Variants of a minibinder against a calcineurin-like phosphoesterase

The starting design was a 64-residue minibinder with three helices, modelled against a calcineurin-like phosphoesterase domain-containing protein from Pseudomonadota. All structures and binding effects described here were computed, and none was measured.

Target sequence: MKLALYSDLHLEFLFPGWEPPALDVDVIILAGDIDKHVRGIEWAAATFPDKPVIYVVGNHEFYDADIGIISDMRKTAARLGIHFLENDAIKIEGVRFLGTTLWSDFALYGNSGDAMRVAQRYINDYSEIRKQGGLIEPEDTAALYHTAAAWLDDELSKPFHGKTVVVTHFAPHRGCVAAEFVGGALTPYFTADMAPLMAKHKIALWAFGHTHGNVDFESEHGCRIISNQRGYPNEFSKSGNGFRENLVIDV

Starting binder sequence: MTEEERRAEEALEKVYRILRHYVDVLSRELLRRLYDRADAIAGDAEALEEMARKLAGGGFEELL

In silico complex, binder last:
Amino acid sequence: MKLALYSDLHLEFLFPGWEPPALDVDVIILAGDIDKHVRGIEWAAATFPDKPVIYVVGNHEFYDADIGIISDMRKTAARLGIHFLENDAIKIEGVRFLGTTLWSDFALYGNSGDAMRVAQRYINDYSEIRKQGGLIEPEDTAALYHTAAAWLDDELSKPFHGKTVVVTHFAPHRGCVAAEFVGGALTPYFTADMAPLMAKHKIALWAFGHTHGNVDFESEHGCRIISNQRGYPNEFSKSGNGFRENLVIDV
Amino acid sequence: MTEEERRAEEALEKVYRILRHYVDVLSRELLRRLYDRADAIAGDAEALEEMARKLAGGGFEELL
């Protein structure tokens, strides 16, 4: 099976817009931060009308909104024929796809209390995303992580004879952390350690986003971990982040 | 190009890569101030290397 993977397109900030190349692929994977609210789903339906699209939301889909808009996103995706996955699975042509935003537990370096406090201070999620009229808190996104991680473990435990692909927005492995961020105060916000899950279950591919730095490697448990994150346009960096418009993944 | 100039260019590029990692999650005003700081010291390799270490570690207030 051939996959296209895109994430962190950030179309809310892109001018002019962006159009992907036509690719000879079986499934399109969108791993979050496509656009705000339902706009990324509408863009996906308009852009890929003739292919199955898997859509996992990132943190930016919720910006300037209540976390509860996920119900409107599900309804829009269903109406437009987009496979919206939030603690959900789908089988396409003998391949099982599991999708969740994931978030993180802030526990990568052991002291989740300190990591939550730093995230509360600096991470816009906690000033831009609402929960029932207030602001969402690190404890709320950690609870979303624990729900997602338990769901992943349960779903992966079900017998399946084909390849399994997991799609998240948040990073699933220490190997996703670039060397300069190892031990950094915000690193536990970006990254959860899913290596125990990869050891317990057979996962062929794990696609992710959010870090804006791209990787492609095999975990110690035989899981390919890959991203294809565009990131923000018009930044002052003179080097690219490794984004490839024409990336095709065989699974 | 001198070795010092090459060092400063490499350090500045590292600062921009680190800021790319954070651009999704830091406030627009904080990001603007950090980009302005990087530009203000763009020729100073040692200052840029220190800025990169502080950014990667999450030490934003120390840079402003």

The binder's first helix ran between two aromatic patches on the target, Phe181/Phe190 and Tyr232/Phe236. The following loop placed binder Asp24 among target His10, His60 and His212, and hydrogen-bonded through its backbone to target Asn124. Binder Leu26, Leu30 and Phe60 gathered around target Tyr122, while binder Glu61 formed a salt bridge with target Arg121. Each variant was made from and compared with the reference, meaning the best design up to that point.

1. Phenylalanine in place of His21, with aspartate in place of Glu61, was predicted to be harmful. Phenylalanine kept contact with target Phe181 but lost Phe190 and could not make histidine's hydrogen bond to the target Thr211 backbone. Aspartate preserved the salt bridge. Binder Glu13 also lost contacts, and neither mutation could be singled out.

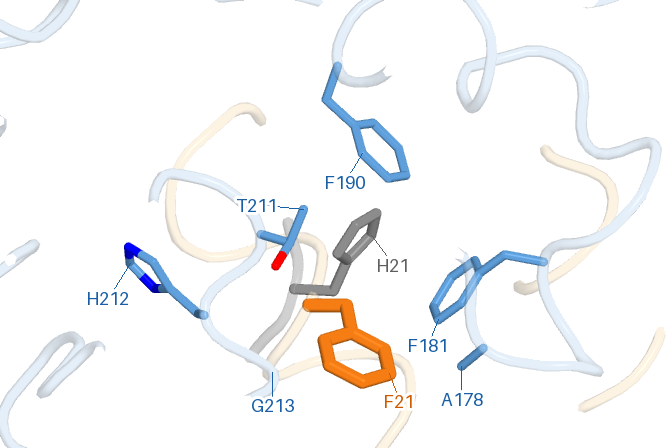
Phenylalanine in place of His21 near target Phe181, Phe190 and Thr211, with the old side chain gray, the new one orange and target residues blue. The close-ups each come from a single predicted structure, whose polar contacts are dashed; the text counts only contacts that most of the models share.

2. Lysine in place of Tyr35 gave a predicted gain and was carried forward. Both side chains, on the second helix, lay against target Phe236, but with lysine present, binder Leu19 and Val23 reached that ring too. The slimmer, flexible chain may have let the first helix settle closer.

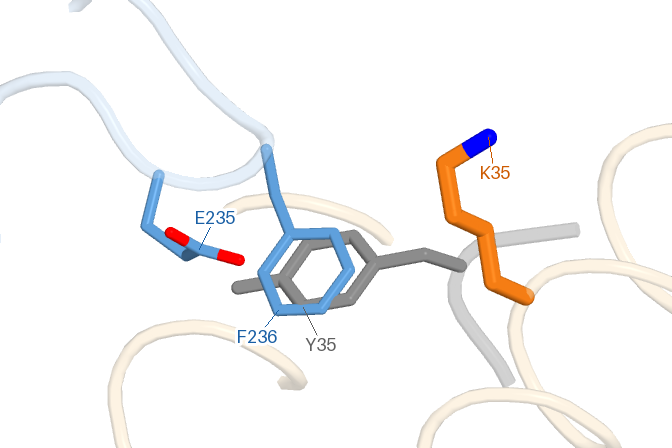
Lysine in place of Tyr35, beside target Glu235 and Phe236.

3. Histidine in place of Val23 and phenylalanine in place of Met51 were together predicted to be helpful, and both entered the reference. Histidine, at the end of the first helix, touched target Tyr232 and Phe236 as valine had. Position 51, in the third helix, had no persistent target contact with either side chain. The contacts did not explain the gain.

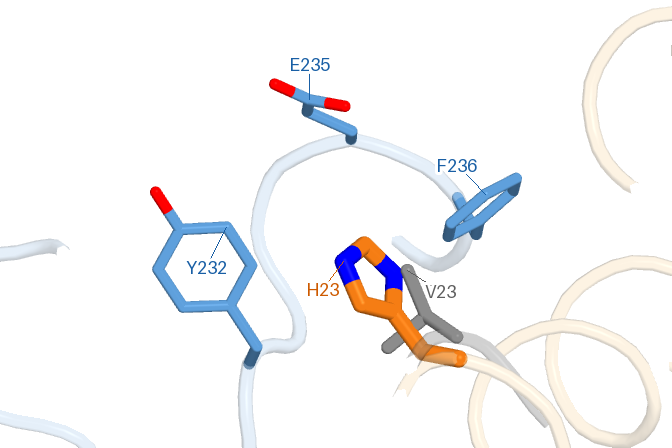
Histidine in place of Val23, with target Tyr232, Glu235 and Phe236.

4. Methionine in place of Val25, combined with tyrosine in place of Glu61, produced a predicted loss. In the binder's central loop, methionine kept the backbone bond to target Asn124 but exchanged contact with target Ile123 for His210. Uncharged tyrosine gave up the salt bridge to target Arg121 and only grazed Tyr122. Either change could have been responsible.

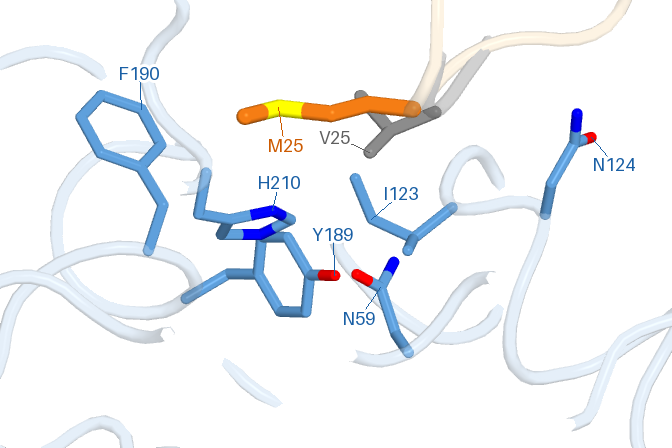
Methionine in place of Val25, among target Ile123, Tyr189, Phe190 and His210.

5. Phenylalanine in place of Val25 and asparagine in place of Lys35 were predicted to be very harmful. Phenylalanine retained valine's neighbours, target Ile123, Tyr189 and Phe190, and added His210, while asparagine still met target Phe236. Lost contacts therefore offered no explanation. The ring may have crowded a site suited to valine, or asparagine, a poor helix former, may have unsettled the second helix.

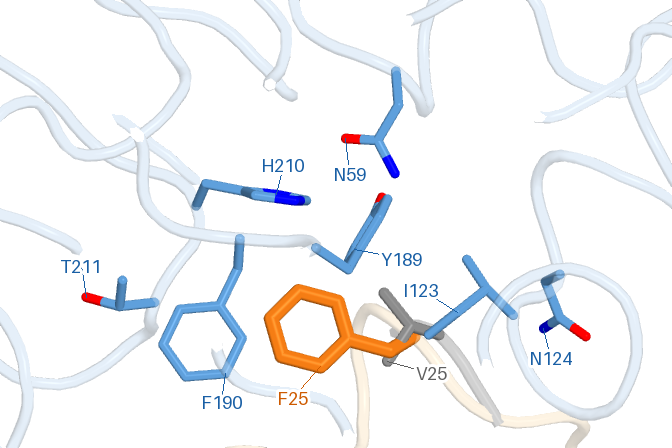
Phenylalanine in place of Val25, among target Ile123, Tyr189, Phe190 and His210.

6. Arginine in place of Glu4, with glutamine in place of Arg20, was predicted to be harmless but brought no gain, so the reference stood. Position 4 made no lasting target contact. Arg20 had hydrogen-bonded to the backbone of target Ser239, whereas glutamine bonded to the backbones of target Tyr232, Pro233, Glu235 and Phe236. One polar attachment to this loop apparently substituted for another.

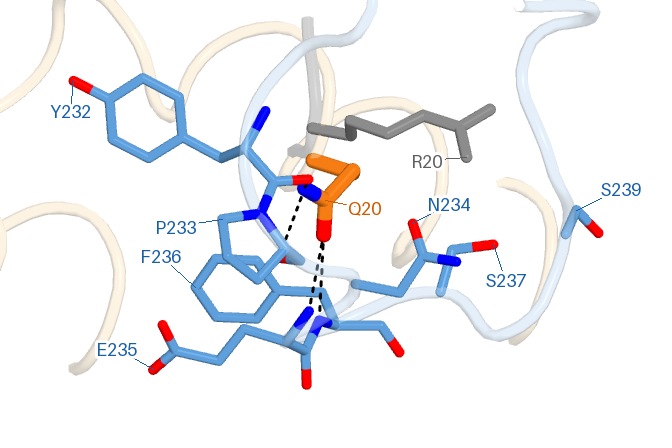
Glutamine in place of Arg20, alongside target Tyr232, Pro233, Glu235, Phe236 and Ser239.

7. Leucine in place of Ala56 led to a predicted loss. Alanine, on the third helix, had rested against target Glu180 and Phe181. Leucine kept only the latter and added a backbone bond to target Ala185, while binder Tyr22 lost contact with target Phe181. The extra bulk probably disturbed packing there, which a new salt bridge between binder Arg17 and target Glu180 did not offset.

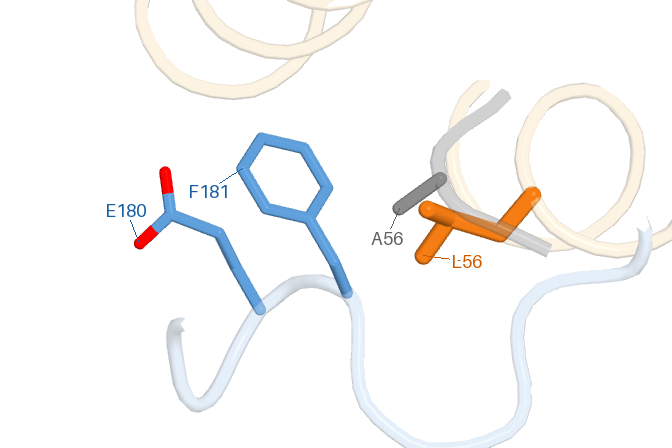
Leucine in place of Ala56, next to target Glu180 and Phe181.

8. Arginine in place of Leu31 was predicted to be harmful. This second-helix leucine had only brushed target Phe236, and arginine found no stable partner. Binder His23 also lost contact with that ring, suggesting that a long, charged side chain disrupted the nonpolar packing around it.

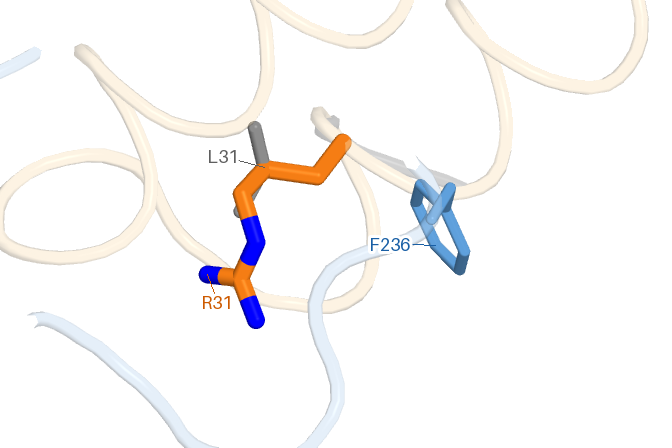
Arginine in place of Leu31, shown with target Phe236.

9. Glutamine in place of His21, together with alanine in place of Leu30, caused a large predicted loss. Glutamine preserved histidine's packing but lacked its bond to the target Thr211 backbone. Alanine, on the second helix, was too short to reach target Tyr122 as leucine had. Uncovering that ring was a plausible cost, although the pairing left each mutation's share uncertain.

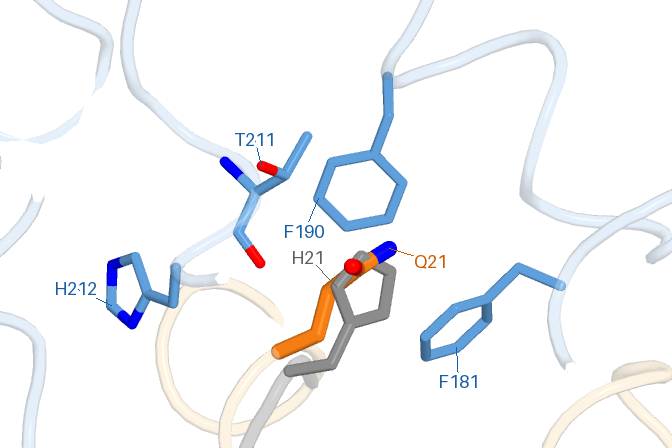
Glutamine in place of His21, near target Phe181, Phe190, Thr211 and His212.

10. Asparagine in place of Asp24 was predicted to be neutral and was not retained. The amide removed a negative charge close to target Asp8 and Asp33. It also traded a hydrogen bond to target His10 for bonds to target His212 and the His210 backbone. Relieving the repulsion was apparently insufficient, or was offset by the altered bonding.

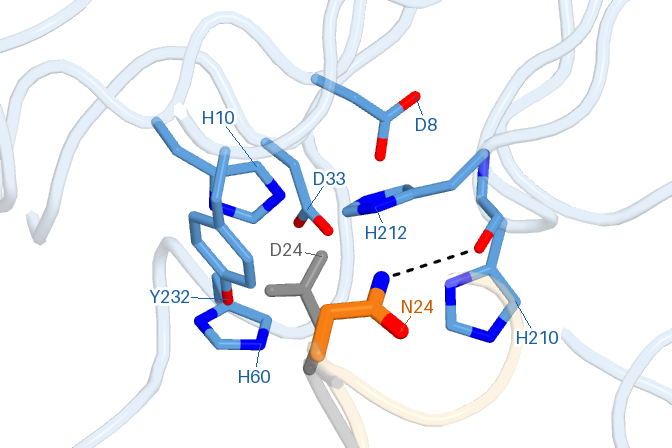
Asparagine in place of Asp24, among target Asp8, His10, Asp33, His210 and His212.

11. Phenylalanine in place of His21 and aspartate in place of Glu61, now made in the updated reference, were predicted to be harmless, without a gain to carry forward. The bond to target Thr211 was again lost and the salt bridge again survived. Unlike in variant 1, phenylalanine stayed against target Phe190, which may explain why the same pair was tolerated here.

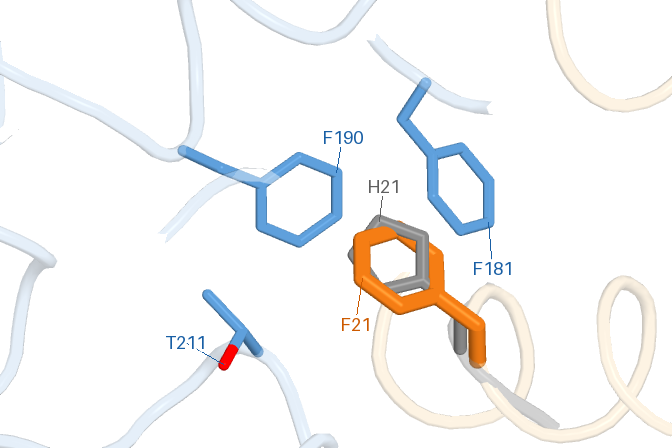
Phenylalanine in place of His21, with target Phe181, Phe190 and Thr211.

12. Glutamine in place of His21, this time with phenylalanine in place of Leu26, left predicted binding about the same and the reference unchanged. Glutamine again lacked the bond to target Thr211. Phenylalanine kept leucine's contacts with target Tyr122 and Asn124 and also reached Leu186. This pointed to alanine at position 30 as the main liability in variant 9, unless phenylalanine was compensating for glutamine here.

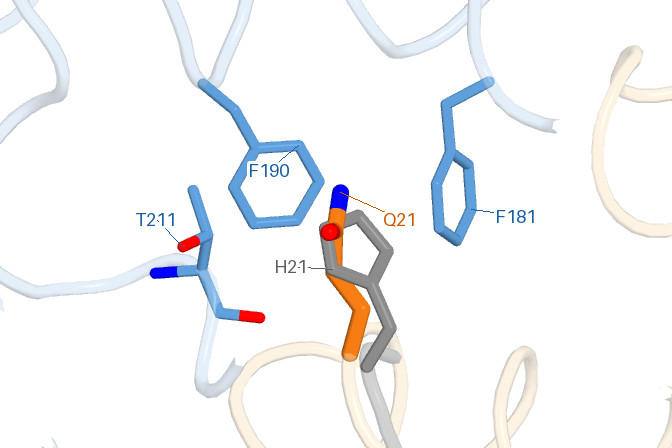
Glutamine in place of His21, with target Phe181, Phe190 and Thr211.

13. Aspartate in place of Glu13 and lysine in place of Leu26 resulted in a large predicted loss. Aspartate, on the first helix, kept the hydrogen bonds to target Ser237, Lys238 and Ser239 but no longer packed against Ser237. Lysine spread along target Arg121, Tyr122 and Ile123 and added hydrogen bonds, while binder Asp24 lost its bond to target His10. Placing a charge in the nonpolar cluster around target Tyr122 may have outweighed the new contacts, though lysine was not tested alone.

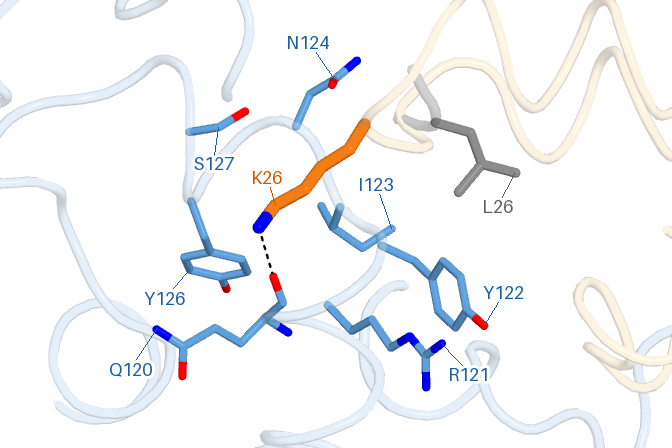
Lysine in place of Leu26, beside target Gln120, Arg121, Tyr122, Ile123 and Asn124.

14. Valine in place of His23, with histidine in place of Asp24, was predicted to be helpful, and this variant became the reference. The restored valine touched target Glu235 as well as Tyr232 and Phe236. Histidine removed the like-charge pairing with target Asp8 and Asp33, gained packing against target Phe190 and Tyr232, and bonded to the target His210 backbone. Since asparagine had made no difference, filling this site with a ring may have mattered more than removing the charge, although valine could also have contributed.

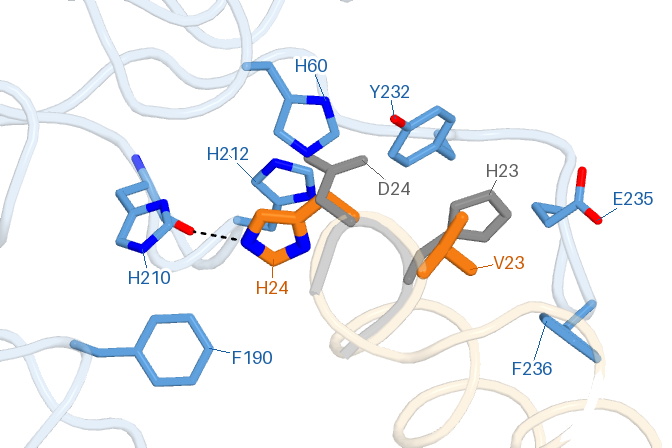
Histidine in place of Asp24 and valine in place of His23, with target His60, Phe190, His210, Tyr232 and Phe236.

15. Glutamine in place of Tyr16, with tyrosine in place of Glu61, gave a predicted loss. Glutamine, on the first helix, still touched target Phe236 but offered it no aromatic ring. The new tyrosine lay against target Arg121 and Tyr122 without a salt bridge. That bridge was also missing in variant 4, suggesting a shared cause that neither variant isolated.

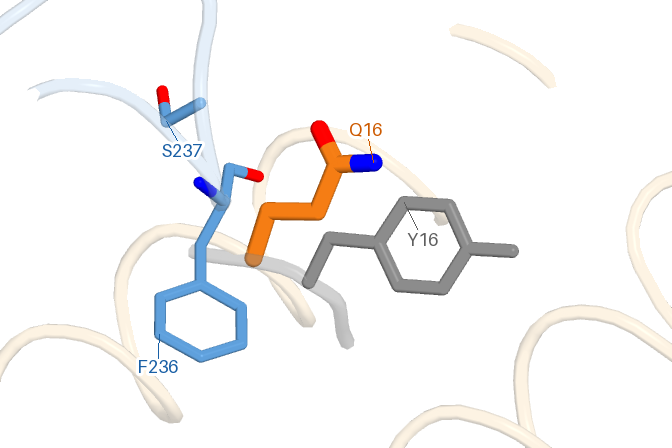
Glutamine in place of Tyr16, near target Phe236 and Ser237.

Variant 14 was the best design overall, with a large predicted gain over the start and a confidently modelled interface. It carried histidine in place of Asp24, lysine in place of Tyr35 and phenylalanine in place of Met51.

Final binder sequence: MTEEERRAEEALEKVYRILRHYVHVLSRELLRRLKDRADAIAGDAEALEEFARKLAGGGFEELL

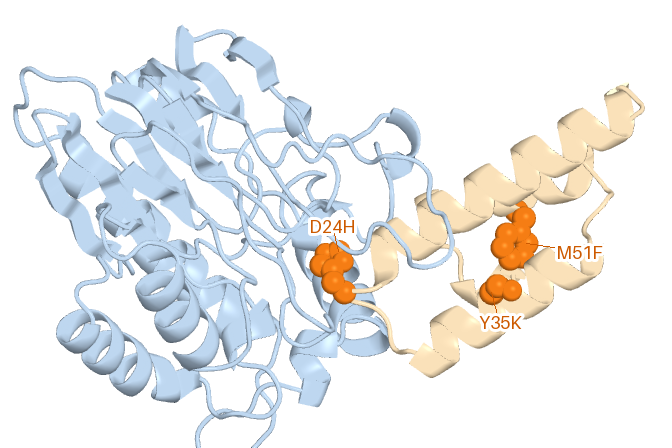
The whole final complex, with the target pale blue, the binder pale orange and side chains that differ from the start as orange spheres.

The predictions favored a binder whose central loop held target Asn124 through backbone hydrogen bonds, with histidine at position 24 and compact valine at 25. They favored nonpolar cover for the target's aromatic rings: binder Leu26, Leu30 and Phe60 on target Tyr122, and binder Tyr16, Leu19, Val23, Leu31 and the flexible chain of Lys35 on target Phe236. A small side chain suited position 56, beside target Phe181, and an acidic one suited position 61, opposite target Arg121. Binder positions 20 and 21 were more permissive, depending on context. The clearest mutations to avoid were arginine at 31 and leucine at 56. Paired mutations also argued, less directly, against greater bulk at 25, lysine at 26, a shortened side chain at 30 and loss of the negative charge at 61.